# Shaping a minibinder against 6-carboxy-5,6,7,8-tetrahydropterin synthase

The target is the bacterial enzyme 6-carboxy-5,6,7,8-tetrahydropterin synthase. The site considered here combines strand residues, two loop segments and the edge of a helix, and the binder is a helical protein of 92 residues. Every structure and outcome below is a computed prediction, with no binding measurements behind it.

Target sequence: MYKLSALQNFSSAHYLNDYNGDCARLHGHNWKVLVEVSAAKLDASGMAVDFKDLNEIAWKVIGKFDHQVINEIEPFKTINPTAENLARYFYEEIKNYLPDNVKMGKIGLWETEKYLVEYCEL

Starting binder: GEIEEVIELLRRVLVYLENGEPIPEELAEELAKYENSIGRFALLLVRQLRREQAEDEEADLSPEEREERRRERVKHLKDFIDFAEDDLARNQ

Predicted starting complex, target first:
């Protein structure tokens, strides 16, 4: 079993609504994303996945939010864009683009340099 | 460049918040001239801060409540300026 990870960065703004529907203040973050995948087998070149391909797949999902207000992009027009919800969204969407021989592992998401949210399936 | 100009305008907004004074509309109008993403974020935040100040004037707040809200806004804008400066540094 091989585990492969790629790091992505994006910058964005977001706000979180409270229970009353009031718009909280807009926050800007320079996010860091860890995308971890796994594979049991190597190809003929001895690679589990080409890291260029992994980066392209990851950015196809993550890059939609770069330099955007996250709340203006589905599904975050209706779902609060918390670090937890973003990590889950990135996980689920990236999983859909992985080739058959590559399994989704986890997403790590840093909203700030100090705090990490990880999302994976059991 | 233009992001540096946006940050300078935000530092001017910060002076008004630190002094407990209403943010002038003309600072928001200046921010609106920028088409870059940081400028757009800055405009949205400044409009939120101006709306909050207007709401405070209509509320029956104690002096302590007014000071607490002022400090929170100052901290928030400082954090946003830090974000904008970090973004600028990454995209040099």
């Amino acid at each position: 079993m091989y585990k492969l990870s790629a790091l992505q960065n994006f910058s964005s703004a977001h706000y979180l609504n409270d229970y009353n529907g009031d718009c909280a203040r807009l926050h800007g973050h320079n996010w860091k994303v860890l995308v971890e995948v796994s594979a049991a087998k190597l190809d003929a070149s001895g690679m589990a996945v080409d890291f260029k391909d992994l980066n392209e797949i990851a950015w196809k999902v993550i890059g939609k939010f770069d330099h955007q207000v996250i709340n203006e992009i589905e599904p975050f027009k209706t779902i609060n864009p918390t670090a937890e919800n973003l990590a889950r969204y990135f996980y689920e969407e990236i999983k859909n683009y992985l080739p058959d021989n590559v399994k989704m592992g986890k997403i790590g998401l840093w909203e700030t340099e100090k705090y990490l949210v990880e999302y994976c399936e059991l | 460049g233009e992001i540096e100009e946006v940050i300078e305008l935000l530092r001017r907004v910060l002076v008004y918040l630190e002094n407990g004074e209403p943010i002038p509309e003309e600072l928001a109008e200046e921010l609106a001239k920028y088409e870059n993403s940081i400028g757009r974020f800055a405009l949205l935040l400044v409009r939120q801060l101006r709306r909050e100040q207007a709401e405070d004037e209509e509320a029956d707040l104690s002096p302590e409540e007014r000071e607490e809200r002022r400090r929170e806004r100052v901290k928030h804008l400082k954090d946003f300026i830090d974000f904008a400066e970090d973004d600028l540094a990454r995209n040099q």

The binder meets the site mainly through its third and fourth helices. Helix 3 runs from the target's H67–V69 loop to its A24–L26 loop, while helix 4 crosses target strand residues S11 and H27–N30. Each trial makes replacements in the best binder so far, called the parent, and is compared with it.

## The faces of helices 3 and 4

Trial 1 combines F41M and L44V in helix 3 with F83W in helix 4. In the starting binder, F41 rests against target S12, A13 and H67–V69, L44 against target L26, and F83 against target G28–N30. The variant is predicted to bind better and becomes the parent.

M41 gives up target S12 but reaches L26, and V44 adds target Y15. W83 extends to target S11 and S12 and hydrogen bonds to N30, while binder R90 gains hydrogen bonds to target S11 and N30. Tryptophan offers a broader ring than phenylalanine and a hydrogen bond donor, which plausibly suits this partly polar surface, although the three contributions cannot be separated here.

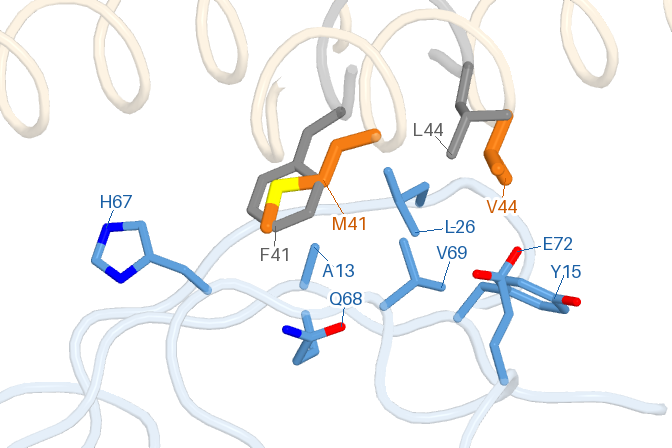
F41M and L44V near target A13, Y15, L26, H67–V69 and E72, with old side chains gray, new ones orange and target residues blue. Here and below, any dashes link polar atoms that lie close in one sampled model; the text counts only contacts that most of the models share.

Trial 2 introduces L45F, D86S and D87E. In the parent, L45 contacts target L26, D86 only grazes target N30, and D87 lies against target H67 and hydrogen bonds to it. The combination is predicted to be severely damaging. No reliable binding arrangement emerges, so new contacts cannot be described. A bulkier residue at 45 or a longer acid at 87 might disturb the fit.

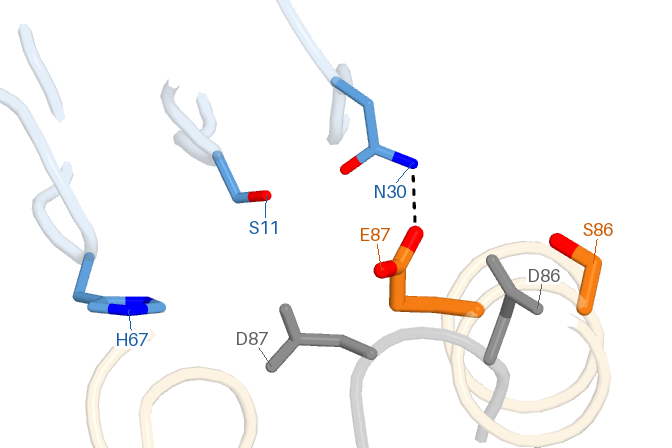
D87E and D86S beside target S11, N30 and H67.

Trial 3 pairs E52A with R90Y. Binder E52 lies along target R25 and forms a salt bridge with it, and R90 hydrogen bonds to target S11 and N30. The pair is disfavored by the calculation. A52 scarcely reaches the arginine, Y90 finds no stable partner, and binder D87 loses target H67. The binder's E72 forms its own salt bridge with target R25, but this apparently does not make up for the lost polar contacts.

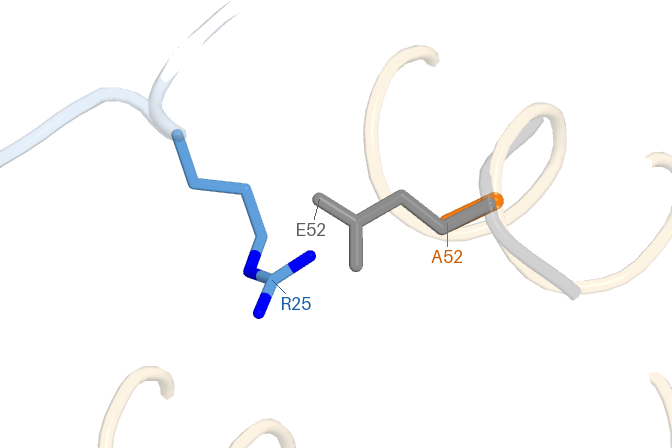
E52A beside target R25.

Trial 4 makes M41Y, V44F and D87M. Binder M41 touches target A13, L26 and H67–V69, V44 touches target Y15 and L26, and D87 bonds to target H67. This variant is predicted to bind far worse, and its placement on the target is uncertain. Two aromatic rings one helical turn apart may crowd the interface, and methionine cannot reproduce the aspartate's hydrogen bonding.

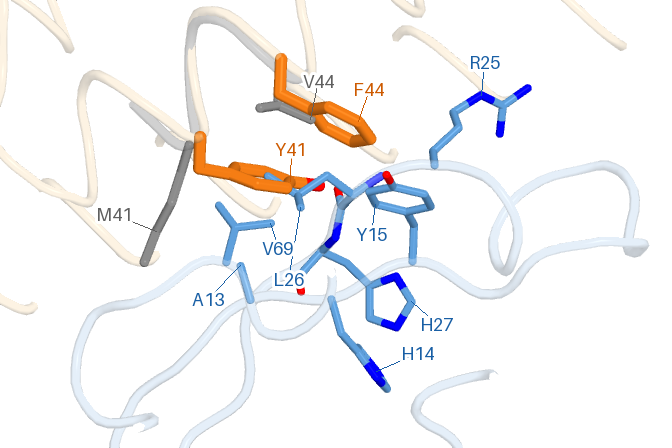
M41Y and V44F, laid onto the parent's pose, near target A13–Y15, R25–H27 and V69.

## Contacts around the target's H67 and E72

Trial 5 tests R40N, D87V and R90H. Binder R40 forms a salt bridge with target E72, while D87 and R90 hydrogen bond to target H67 and to target S11 and N30, respectively. The set is computed to be unfavorable. N40 keeps a neutral hydrogen bond to the glutamate, V87 merely rests on the histidine, and H90 has no lasting contact. Binder S37 and N91 gain hydrogen bonds to target H67, but these seem a poor exchange for the charged side chains' interactions.

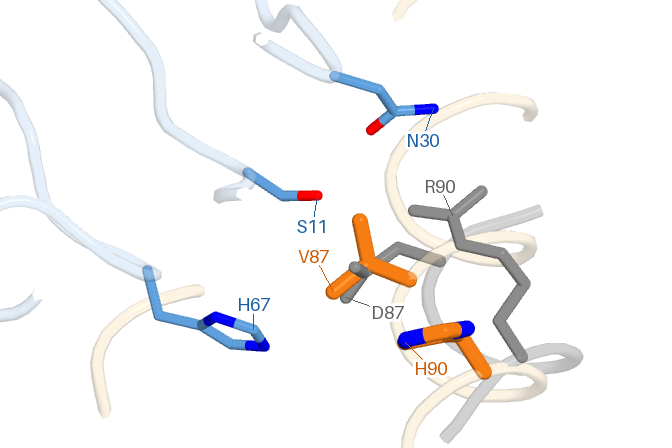
D87V and R90H near target S11, N30 and H67.

Trial 6 joins R40H to M41L, altering the salt bridge to target E72 and the side chain that spans target A13, L26 and H67–V69. The replacements are predicted to diminish binding. H40 touches the glutamate and hydrogen bonds to it without forming a salt bridge, and L41 no longer reaches target H67. Either loss could be responsible.

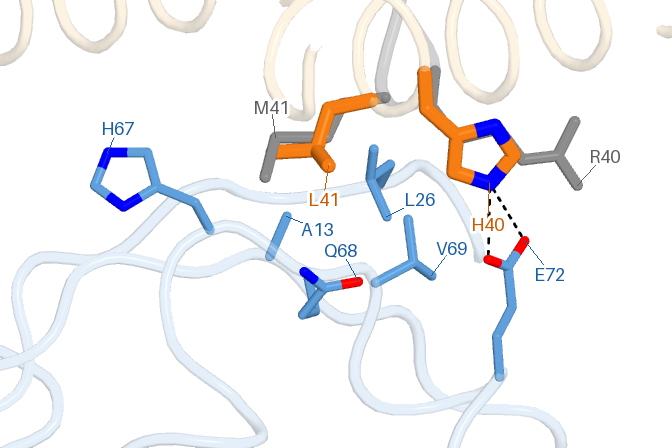
M41L and R40H near target A13, L26, H67–V69 and E72.

Trial 7 brings together H76F, D87G and N91T. Binder H76 sits against target R25 and H27 and hydrogen bonds to the backbone of L26. D87 bonds to target H67, which N91 only brushes. The result is strongly disfavored by the calculation.

F76 preserves the packing, but its ring cannot make the histidine's hydrogen bond. G87 loses contact with the target, although T91 now bonds to target H67. The loss of the original hydrogen bonds probably matters, and glycine may also destabilize helix 4.

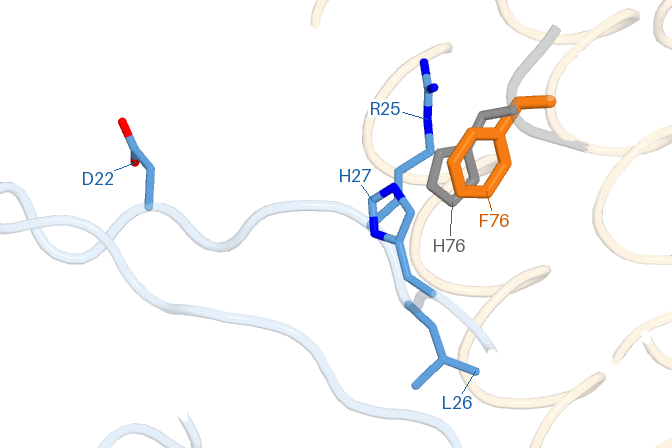
H76F near target D22 and R25–H27.

## The strand surface and the R25 loop

Trial 8 consists of L45F, W83T and R90S. Binder L45 contacts target L26, W83 covers target S11, S12, G28 and H29 while bonding to N30, and R90 bonds to target S11 and N30. The variant is predicted to bind much worse and yields no dependable model of the complex. Threonine and serine are probably too short to cover the strands as before. L45F is also shared with trial 2, so it remains a suspect.

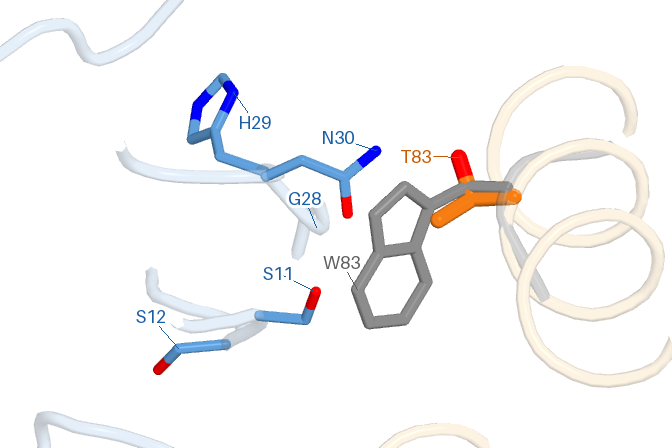
W83T, laid onto the parent's pose, near target S11, S12 and G28–N30.

Trial 9 applies L49E and D87L. Binder L49 makes only glancing contact with target R25, whereas D87 packs and hydrogen bonds with target H67. Together they are predicted to be damaging. E49 gains a salt bridge to target R25, but binder E52 no longer lies along that arginine, and M41 loses target L26. L87 touches target S11 and H67 without hydrogen bonding. Another acid near the arginine does not appear to offset these losses.

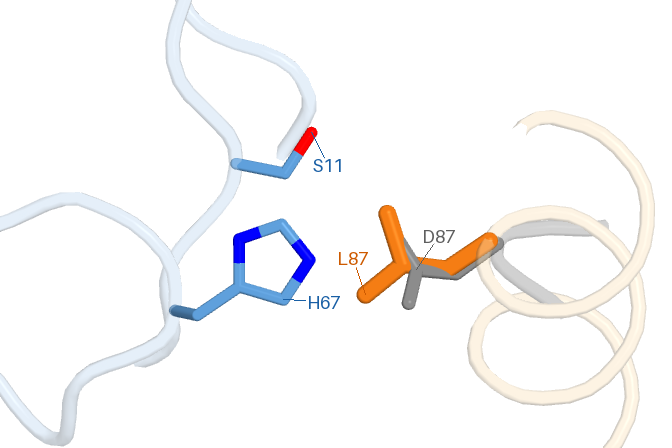
D87L beside target S11 and H67.

Trial 10 makes E52W and H76R. Both original residues contact target R25, with E52 supplying a salt bridge and H76 also bonding to the backbone of target L26. The pair is computed to be highly unfavorable, and the binder's position cannot be trusted. Removing an acid and adding a positive charge beside a target arginine is a plausible cause, as is the added bulk.

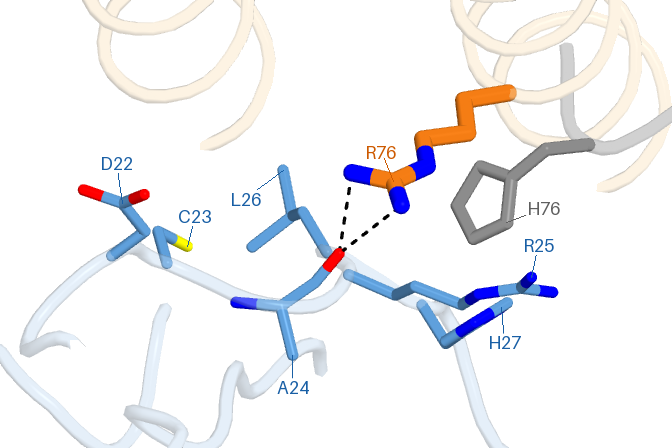
H76R near target D22–H27.

## Packing around the target's A13 and L26

Trial 11 restores phenylalanine with M41F and adds K78A. Binder M41 contacts target A13, L26 and H67–V69, while K78 has no consistent target contact. The changes are predicted to be tolerated, with essentially no difference in binding, and the parent is retained. F41 trades target L26 for S12, binder F80 picks up target L26, and A78 stays out of the interface. Position 41 thus seems to accept either residue, suggesting that the gain in trial 1 owes more to positions 44 and 83.

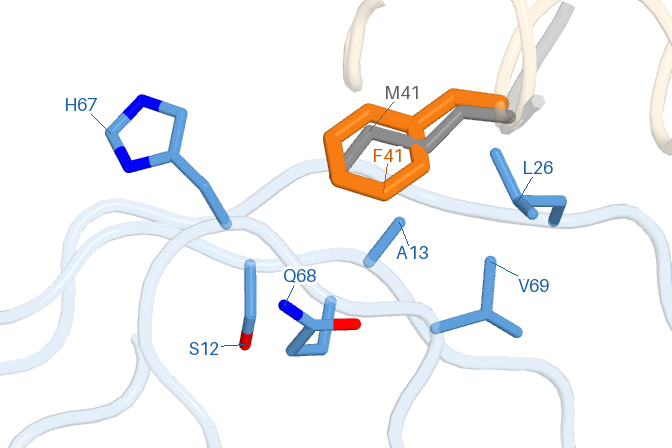
M41F near target S12, A13, L26 and H67–V69.

Trial 12 combines V44I and W83F. Binder V44 touches target Y15 and L26, and W83 covers the target strands and bonds to N30. These conservative replacements are predicted to diminish binding sharply. I44 loses target Y15, while F83 loses target S12 and the hydrogen bond. Binder M41 and L45 also lose target L26, hinting that helix 3 sits differently. The result supports valine and tryptophan as a pair without showing which matters more.

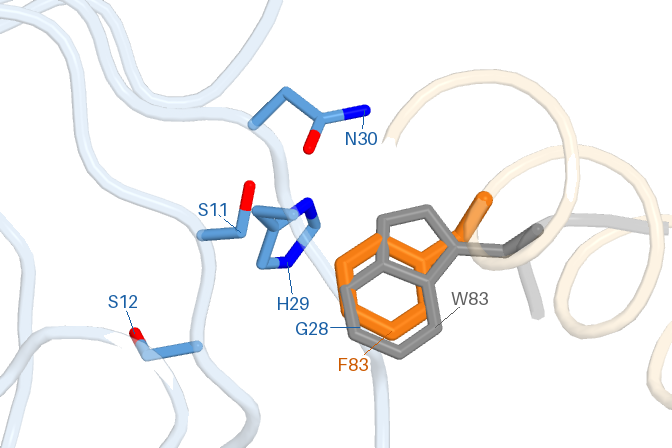
W83F near target S11, S12 and G28–N30.

## The binder loop and the charged margins

Trial 13 introduces S37G and R69H. Binder S37, in the loop before helix 3, leans on target H67, and binder R69 in helix 4 has no persistent target contact. This pair is predicted to boost binding and is carried forward in the new parent.

G37 makes a backbone-to-backbone hydrogen bond with target H67, while H69 remains without a steady partner. Glycine's small size and flexibility may ease the loop's approach. However, S37 also bonds to that target backbone in trials 5 and 6, so a bond there does not guarantee a gain, and an indirect effect of R69H is possible.

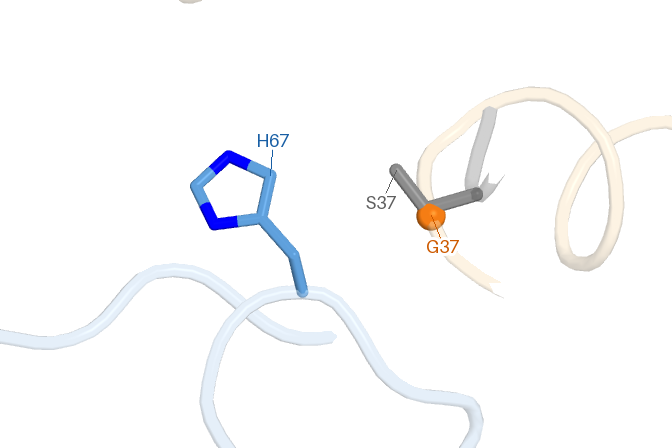
S37G beside target H67.

Trial 14 tests R73E and F80P. Binder R73 places a positive charge close to target R25, and F80 lightly touches target L26 and G28. The variant is predicted to bind far worse, with no credible docked arrangement. Proline lacks the backbone NH needed within a helix and probably distorts helix 4, which could mask any benefit of the charge reversal.

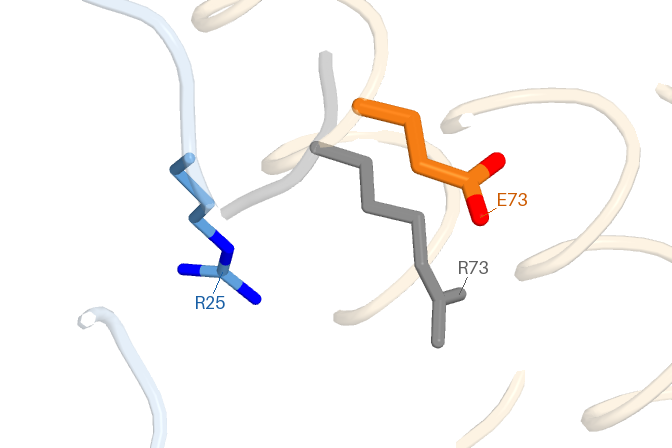
R73E beside target R25.

Trial 15 makes R40K, M41I and R73W. Binder R40 pairs with target E72, M41 now spans target S12, A13, L26 and H67–V69, and R73 lies near target R25. The calculation disfavors the combination. K40 keeps the salt bridge, and W73 removes the like charge while hardly touching the target. I41 loses target S12, binder V44 exchanges target Y15 for V69, and binder Q48 loses its bond to the backbone of target A24. The branched isoleucine may shift helix 3, though its effect is not isolated.

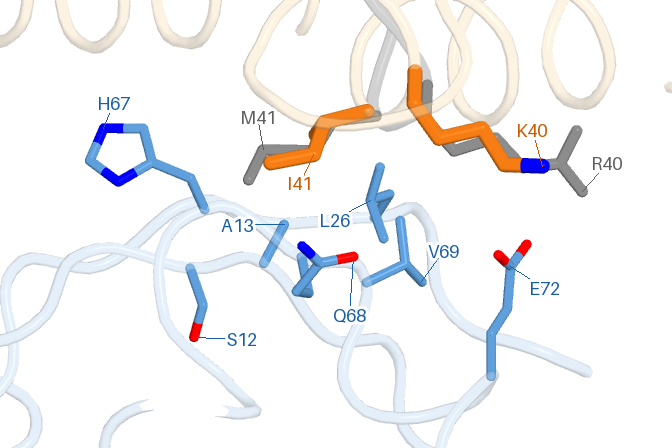
M41I and R40K near target S12, A13, L26, H67–V69 and E72.

Trial 16 pairs E72L with R90Y. In this parent, the binder's E72 forms a salt bridge with target R25, and R90 hydrogen bonds to target N30. The variant is computed to be unfavorable. L72 only skims target D22 and R25, and Y90 makes no stable contact. Binder D87 moves from target H67 to N30. It also loses the histidine with R90Y in trial 3, so R90 may help to hold D87 in place.

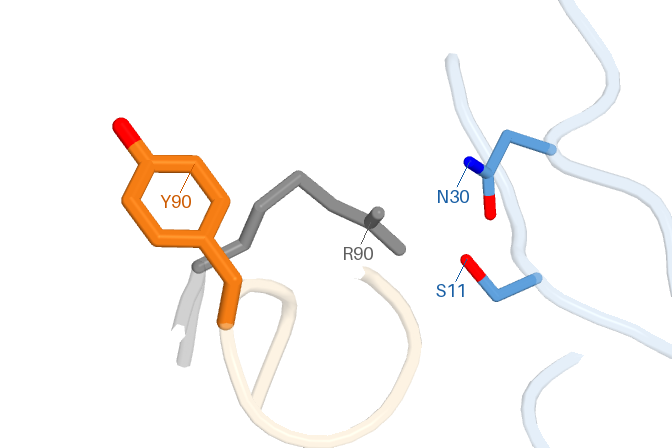
R90Y near target S11 and N30.

## The interface as a whole

The best design is the one from trial 13, which carries S37G, F41M, L44V, R69H and F83W. It is predicted to bind far better than the starting binder, and its interface is modelled with confidence.

Final binder: GEIEEVIELLRRVLVYLENGEPIPEELAEELAKYENGIGRMALVLVRQLRREQAEDEEADLSPEEREEHRRERVKHLKDFIDWAEDDLARNQ

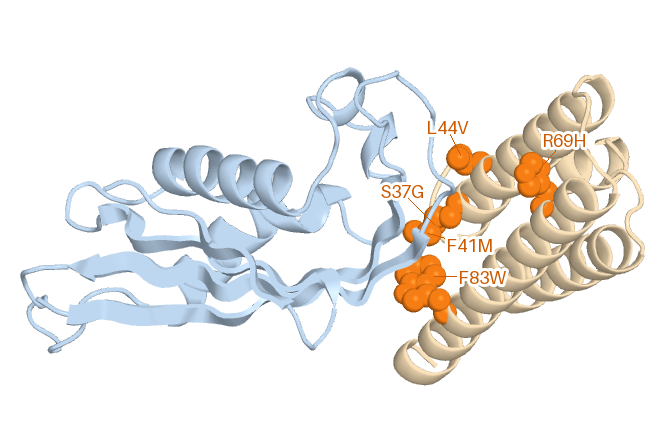
The final complex, with the target pale blue, the binder pale orange and the side chains that differ from the start shown as orange spheres.

Because every trial changes several residues, the preferences at single positions are inferences. On helix 3, the predictions favor methionine or phenylalanine at 41 against target A13 and H67–V69, a compact valine at 44 against target Y15, and leucine at 45 against target L26. Glycine at 37 lets the preceding loop meet the backbone of target H67. On helix 4, they favor tryptophan at 83, which both covers the target strands and hydrogen bonds to N30.

Around this packing, the predictions favor specific polar partners. Binder Q48 and H76 hydrogen bond to the backbone of the target's A24–L26 loop, and binder E52 and E72 pair with target R25. Binder R40 meets target E72, D87 meets target H67, and R90 meets target N30. The calculations argue against larger side chains at 44 and 45, smaller ones at 83, arginine at 76 and proline within helix 4, and against trading these hydrogen bonds and salt bridges for hydrophobic contact alone.